# Mutating a minibinder against an alkyl hydroperoxide reductase subunit C family protein

The target is an alkyl hydroperoxide reductase subunit C/thiol specific antioxidant domain-containing protein from Oceanospirillales: MSMIGLRQPPAQRISDLPVCGERAPAFPWRNEGPADAVVAFLRHDGCPFAENTVKQLRRWAEDHPHVVVYLVSHGEPGVTGPWLESIGGTGSLQLIQDPSRALYAAWGLGYTRLWHFAGPASLAGVVRLWFRGIRNRSASGTRWQQAGMFLVEDGVITWRHIPASAENFALPPVAISP

The starting design is a 73-residue minibinder: QNIPVYEDKETNTYYAVVFEPFGAKTLNIDNAKVHVIEYEEDYVVIAIKPDKGVKLTKEEAREIAEKVLKLLQ

Folding the sequences together gives this model.
């Protein structure tokens, strides 16, 4: 039973949040060194903001086939796949499952406060997405997980978006080759 | 029950938060269109949009949210 309530998960040790200009943390899900990639850490399965991120990145990836786009989810592995199928699939996006949230922690993404998803900006955001047909779905994972997105070029973080509230969204810029 | 209400002036909409797992619903009350929107599995956002030409105060919006809460119980 997935319990998405007001109780935060147990404390985790969270690494320092990477900044632009620094080398990206390791990609333990592959055996190659860092390459050009987008790494998008989702808030949780079933979240309308996570659905918006997947839908927008799916389209973005089609326009940028030279960039590998990873989706990281901390939901239940047996739930994440069906959820993604219910919102149109992943297209060329590559799913990375991190139910322990160890990858989130290694990339400096800890827990949020209540205001992050229950404050006015997020409430307005859920309403706006509802009118676009993006609805709250059965959740998997924790509501407390900070989402984040990083653009990695030649092993270095060149852009990041760490939402200040759950509705806050941005797409990566165009990756630039030297 | 002291329902918190927020105003979004950009969209002329009031949002009320109720920690009740009501199903999604749309209705009209007191010269406003009201959407009950599921969020976070354990509460709903009640979006209250005044009819064209109608201005609501925050307190009037709270009263509408209270009426909606009674209707859904």
């Amino acid at each position: 039973m997935s319990m998405i309530g007001l109780r935060q998960p147990p404390a985790q040790r969270i690494s320092d949040l990477p900044v632009c200009g620094e080398r990206a943390p390791a990609f333990p899900w592959r055996n190659e060194g860092p390459a050009d990639a987008v790494v998008a850490f989702l808030r949780h399965d079933g979240c309308p903001f996570a659905e918006n991120t997947v839908k927008q990145l799916r389209r973005w990836a089609e326009d940028h086939p030279h960039v590998v786009v990873y989706l990281v989810s901390h939901g239940e592995p047996g739930v994440t796949g069906p959820w993604l199928e219910s919102i149109g699939g992943t297209g060329s996006l590559q799913l990375i499952q991190d139910p322990s949230r160890a990858l989130y922690a290694a990339w400096g993404l800890g827990y949020t406060r209540l205001w992050h998803f229950a404050g006015p900006a997020s409430l307005a955001g859920v309403v706006r997405l509802w009118f676009r047909g993006i609805r709250n779905r059965s959740a998997s994972g924790t509501r407390w997980q900070q989402a984040g997105m990083f653009l990695v070029e030649d092993g270095v973080i060149t852009w990041r978006h760490i939402p200040a509230s759950a509705e806050n969204f941005a797409l990566p810029p165009v990756a630039i080759s030297p | 029950q002291n329902i918190p209400v927020y105003e979004d002036k950009e969209t002329n909409t009031y949002y009320a938060v109720v920690f009740e797992p009501f199903g999604a619903k749309t209705l009209n009350i007191d010269n406003a269109k009201v959407h009950v929107i599921e969020y976070e599995e354990d509460y709903v956002v009640i979006a209250i949009k005044p009819d064209k030409g109608v201005k609501l105060t925050k307190e009037e919006a709270r009263e509408i949210a209270e009426k909606v809460l009674k209707l859904l119980q």

The site is largely helical and hydrophobic, running from the target's Phe117 through Pro120, Leu123 and Val127 to Trp130 and Phe131, with arginines around the rim. The binder lays its β-strands across this surface and brings an acidic loop up to target Arg43 and Arg143. Any residue numbered above 73 is the target's.

All structures and binding outcomes here are computed, not measured. Each variant is made from, and compared with, the best design so far, called the template.

## H35V

With H35V, the binder is predicted to end up binding worse. Binder His35, on strand 4, rests against Phe131. The variant has no reliable pose, but valine may be too short to replace that ring-to-ring contact.

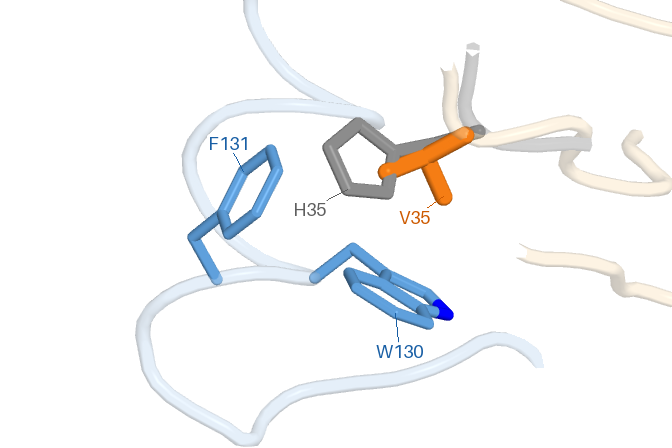
H35V beside target Trp130 and Phe131, with the old side chain gray, the new one orange and target residues blue. Only one of the repeated predictions is pictured each time, with dashes for its possible hydrogen bonds; some don't hold up in repeat predictions, and the text doesn't count them.

## Y15R+Y43W

Predicted binding under Y15R+Y43W is impaired. Binder Tyr15 lies over Ala124 and Val127, while Tyr43 only grazes Phe117, Ala118 and Arg143. Putting a charge against that first, hydrophobic patch could be costly, but the variant cannot be placed with confidence and either mutation may be responsible.

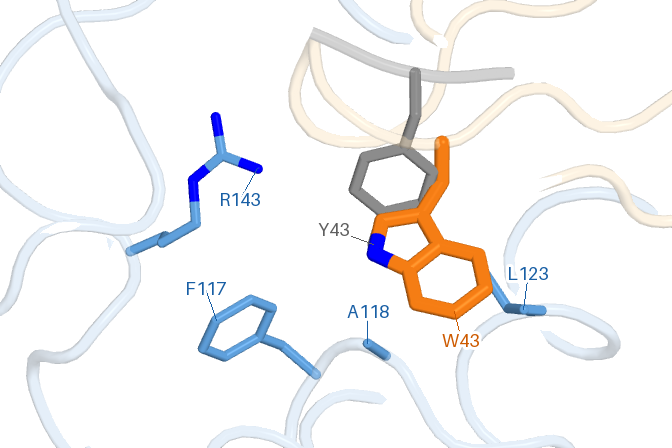
Y43W with target Phe117, Ala118, Leu123 and Arg143.

## E40R

The E40R variant, modelled with the target, is seemingly a weaker binder. Glu40, in the binder's acidic loop, forms salt bridges with target Arg43 and Arg143. No dependable pose emerges, though repulsion from those arginines is a reasonable inference.

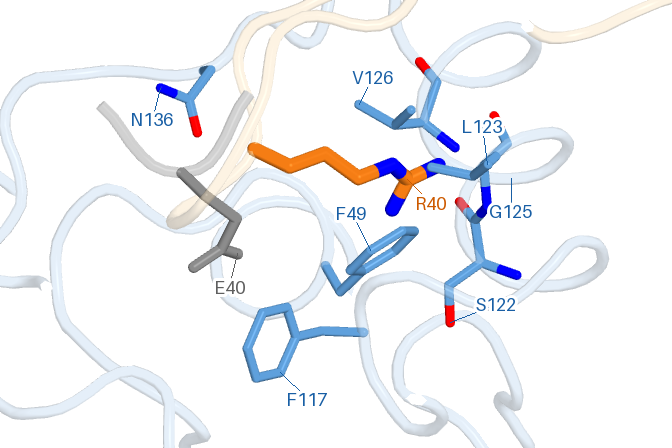
E40R laid onto the template's pose, near target Phe49, Phe117, Leu123 and Asn136.

## A24E

The model suggests that A24E leaves affinity far higher than before. Ala24, in a binder loop, has no steady target contact, and the glutamate just brushes Trp130. Elsewhere, binder Tyr39 gains contact with target Pro48, and binder Glu40 a hydrogen bond to target His44. The local contact hardly explains so large a gain, which may reflect better seating overall. This variant becomes the template.

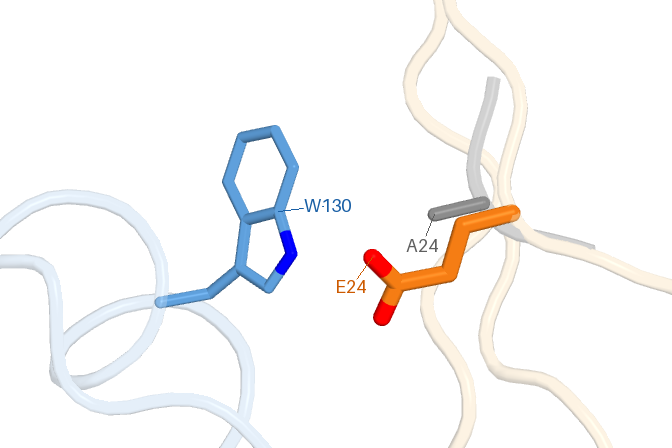
A24E next to target Trp130.

## E38G+Y43H

As for E38G+Y43H, the binder ends up binding far worse in the prediction. Binder Glu38 skims Asn136 and Tyr43 leans on Phe117, whereas the variant has no trustworthy pose. Glycine may loosen strand 4, and histidine offers less hydrophobic surface, but the effects cannot be separated.

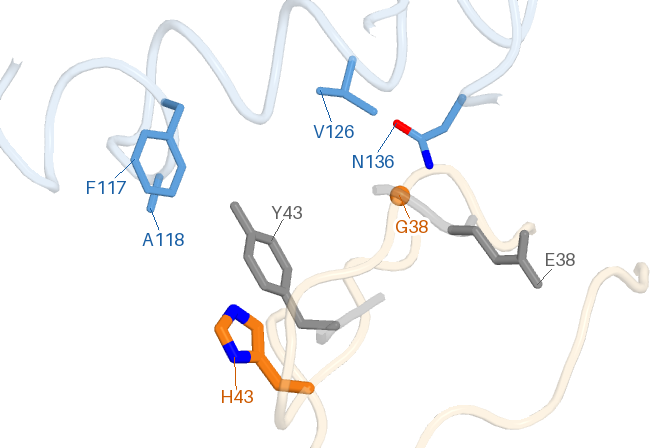
E38G+Y43H laid onto the template's pose, with target Phe117, Ala118, Val126 and Asn136.

## Y39L+E40Q

Computed binding under Y39L+E40Q is severely impaired. Binder Tyr39 nestles among target Pro48, Phe49, Phe117, Leu123 and Val126 and hydrogen-bonds to the Phe117 backbone. Leucine, shorter and without a hydroxyl, reaches only Val126. Binder Gln40 still touches Arg143 but loses the glutamate's other contacts, including the salt bridge to target Arg43. Vacating the tyrosine's pocket is a likely cause, although both residues change together.

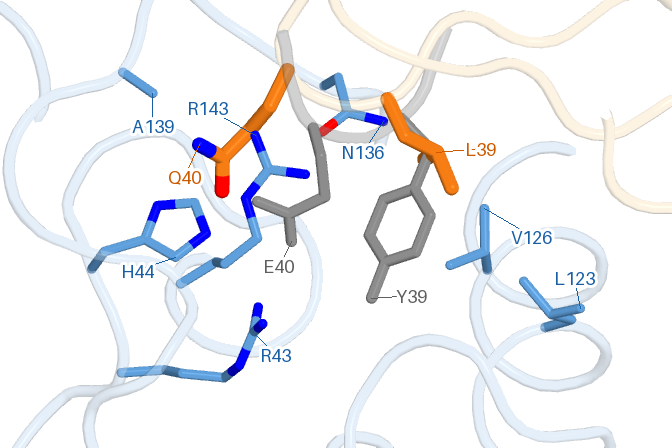
Y39L+E40Q among target Arg43, His44, Leu123, Val126 and Arg143.

## T11Q

Modelled in the complex, T11Q seems no different as a binder. Thr11, in a binder loop, has a glancing contact with Arg128, and glutamine finds no steady partner. A salt bridge appears between binder Glu24 and Arg135 without evident benefit, and the template stays.

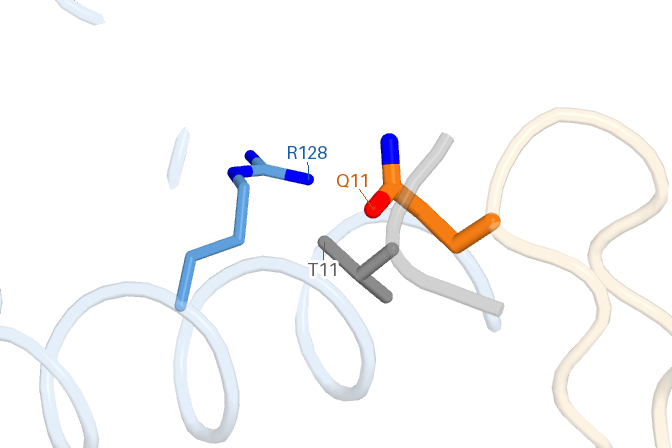
T11Q near target Arg128.

## I37V

The model suggests that I37V leaves affinity about where it was. Binder Ile37 spans Val127 and Trp130, and the smaller valine keeps only Trp130. Binder Val45 picks up Val126 and Val127, perhaps compensating. The mutation is not kept.

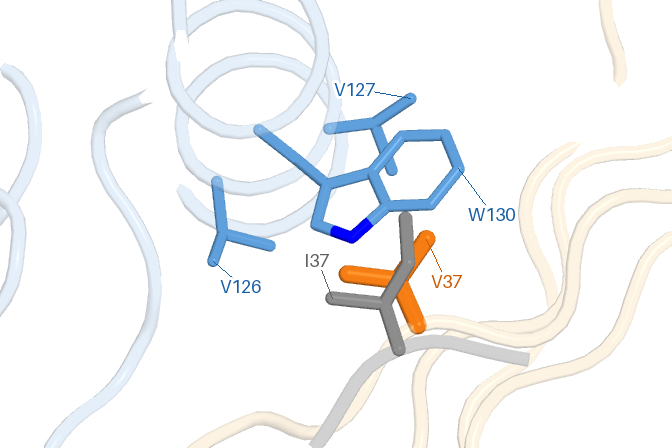
I37V with target Val126, Val127 and Trp130.

## T26V

With T26V, the binder is expected to bind worse. Thr26, on binder strand 3, lightly touches Trp130, while valine makes no lasting target contact. Binder Tyr39 also loses target Pro48, but that happens harmlessly with I37V, so the contacts do not really explain the drop.

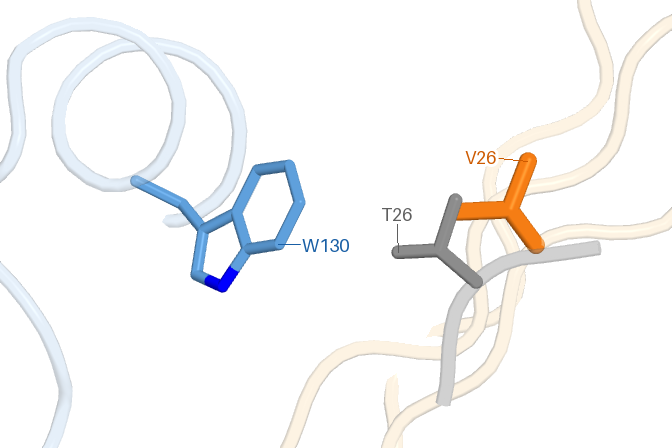
T26V beside target Trp130.

## Y15F

Predicted binding under Y15F is greatly improved. In the template, binder Tyr15 sits against Pro120, Leu123 and Ala124 and hydrogen-bonds to the Pro120 backbone. Phenylalanine gives up that bond, keeps the packing and adds Val127, which binder Ile37 releases. Binder Asp8, Thr11 and Thr13 now reach Arg128, Phe131 and Val127, respectively.

A buried hydroxyl must repay the cost of leaving water, so the plain ring probably suits this hydrophobic helix face better. Y15F joins A24E in the template.

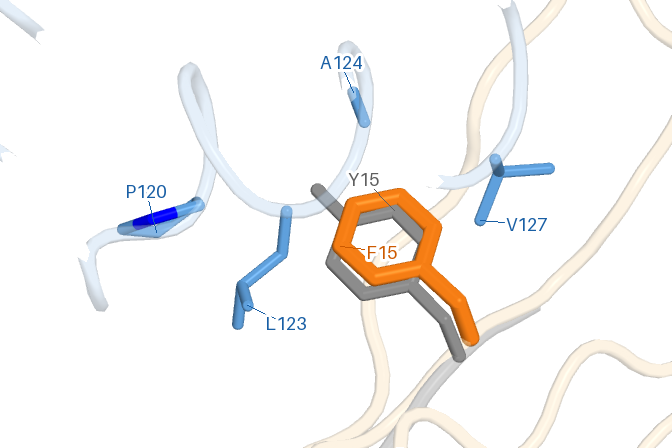
Y15F against target Pro120, Leu123, Ala124 and Val127.

## V17G+Y43M

The V17G+Y43M variant, modelled with the target, is seemingly a stronger binder. Glycine retains only a trace of binder Val17's contact with Leu123, and Met43 meets Ala118 as the tyrosine did. The gains lie elsewhere in the binder: Phe19 reaches Leu114, Glu24 hydrogen-bonds to Trp130, and Ile37 regains Val127. Less bulk may let the sheet settle closer, though neither mutation can be credited alone. Both are carried forward.

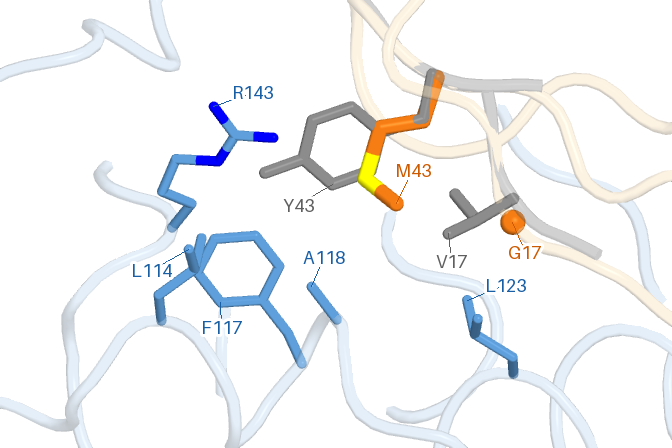
V17G+Y43M with target Leu114, Phe117, Ala118, Leu123 and Arg143.

## D8W

According to the model, D8W leaves affinity roughly unchanged. Binder Asp8 forms a salt bridge with Arg128, whereas tryptophan lies against Val127 and Arg128. Binder Glu10 and Thr11 also lose hold of that arginine, so new packing appears to offset lost charge pairing. The template keeps Asp8.

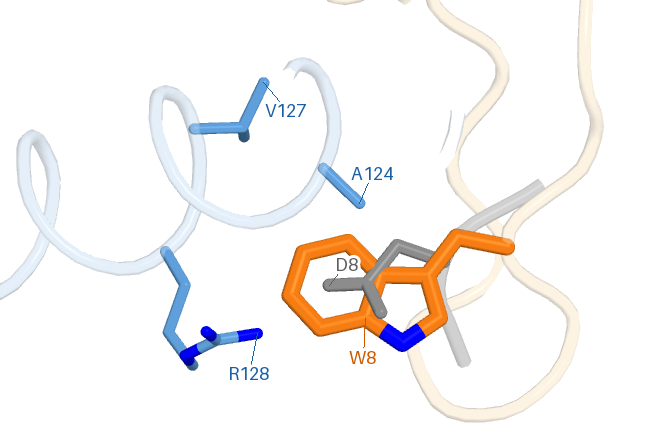
D8W near target Ala124, Val127 and Arg128.

## T13W+K49V

As for T13W+K49V, the binder is predicted to bind about as well as before. Binder Trp13 covers Val127 and Phe131, as threonine did, while Val49 loses the lysine's contact with Phe131. The salt bridges to Arg128 disappear and binder Glu41 gains a hydrogen bond to the Ala139 backbone, apparently an even trade overall. Neither mutation is kept.

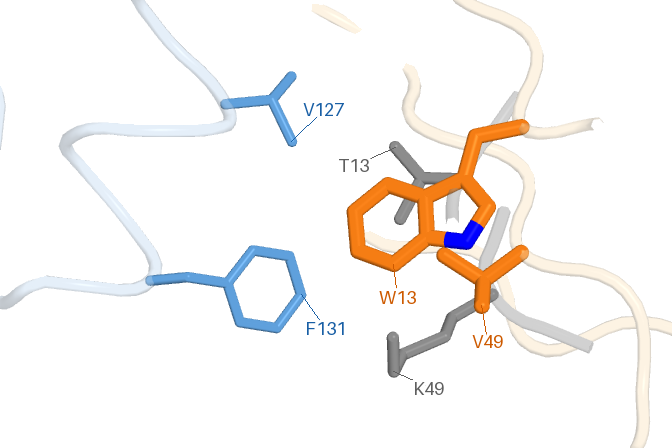
T13W+K49V with target Val127 and Phe131.

## E41V

Computed binding under E41V is preserved. Binder Glu41 hydrogen-bonds to the target's Ser2 and Met3 backbone and touches its Ile4, while valine merely grazes Arg143. Those contacts with the target's N-terminus presumably contribute little, and the template is unchanged.

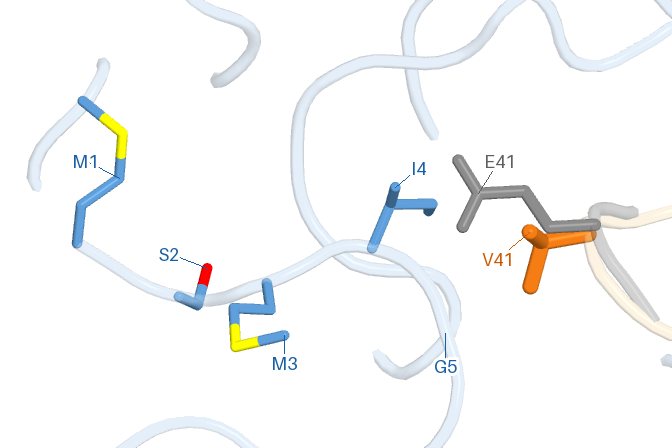
E41V beside target residues Met1 to Gly5.

## E40Q

The modelled E40Q variant seems no different as a binder. Binder Gln40 loses the salt bridges to target Arg43 and Arg143, yet keeps the hydrogen bonds to target His44 and Asn136 and still lies against Phe117 and Arg143. Shape and hydrogen bonding apparently suffice. This points to Y39L as the main liability in Y39L+E40Q, although the template has changed since. The binder retains Glu40.

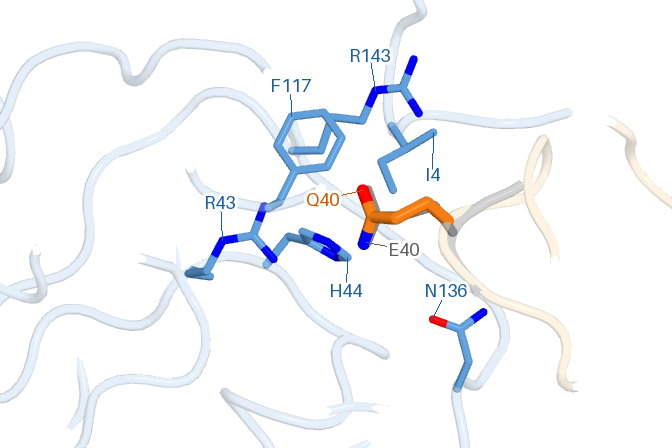
E40Q among target Arg43, His44, Phe117, Asn136 and Arg143.

## E24P+E38N

The model suggests that E24P+E38N leaves affinity much where it was. Proline loses binder Glu24's hydrogen bond to Trp130 and salt bridge to Arg135, while binder Asn38 skims Asn136 as glutamate did. The earlier gain from A24E may therefore owe more to loop conformation than to charge. The pair is not adopted.

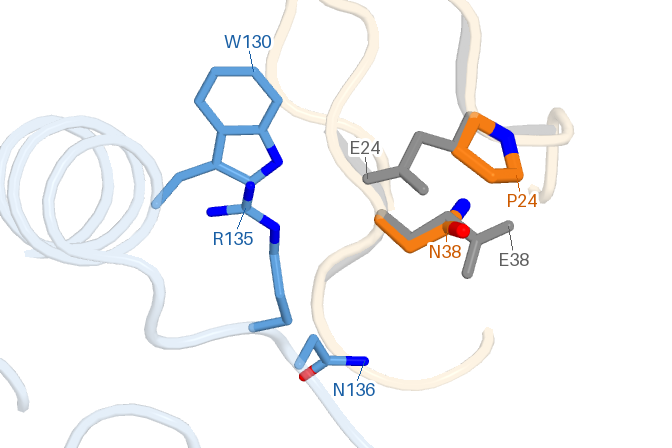
E24P+E38N with target Trp130, Arg135 and Asn136.

## What this target wants from a binder

The best design is A24E+Y15F+V17G+Y43M, predicted to bind far better than the start: QNIPVYEDKETNTYFAGVFEPFGEKTLNIDNAKVHVIEYEEDMVVIAIKPDKGVKLTKEEAREIAEKVLKLLQ

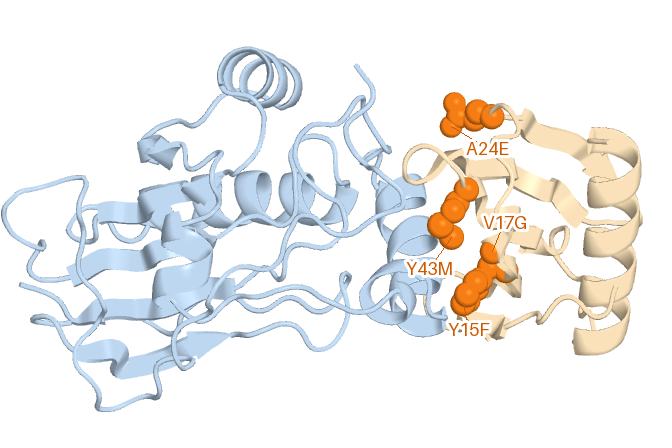
The whole final complex, with the target pale blue, the binder pale orange and side chains that differ from the start as orange spheres.

The predictions favor a sheet that presents rings to the target's hydrophobic helices. On the binder, that means phenylalanine at 15 over Pro120 to Val127, histidine at 35 against Trp130 and Phe131, and probably tyrosine at 39, filling its pocket and bonding to the Phe117 backbone. Isoleucine or valine serves at 37, and glycine at 17 with methionine at 43 is favored as a pair.

Acidic binder residues complement the arginine rim, but individual salt bridges appear dispensable. Position 40 takes glutamate or, in the final setting, glutamine. Position 24 prefers glutamate to alanine, though proline is tolerated alongside E38N. Positions 8, 11, 13, 41 and 49 accept the changes tried.

The predictions disfavor arginine at binder position 40 and valine at 26 or 35, along with Y15R+Y43W, E38G+Y43H and Y39L+E40Q. Those pairs suggest, without isolating a cause, avoiding charge on the hydrophobic face, glycine in strand 4 and a smaller residue at 39.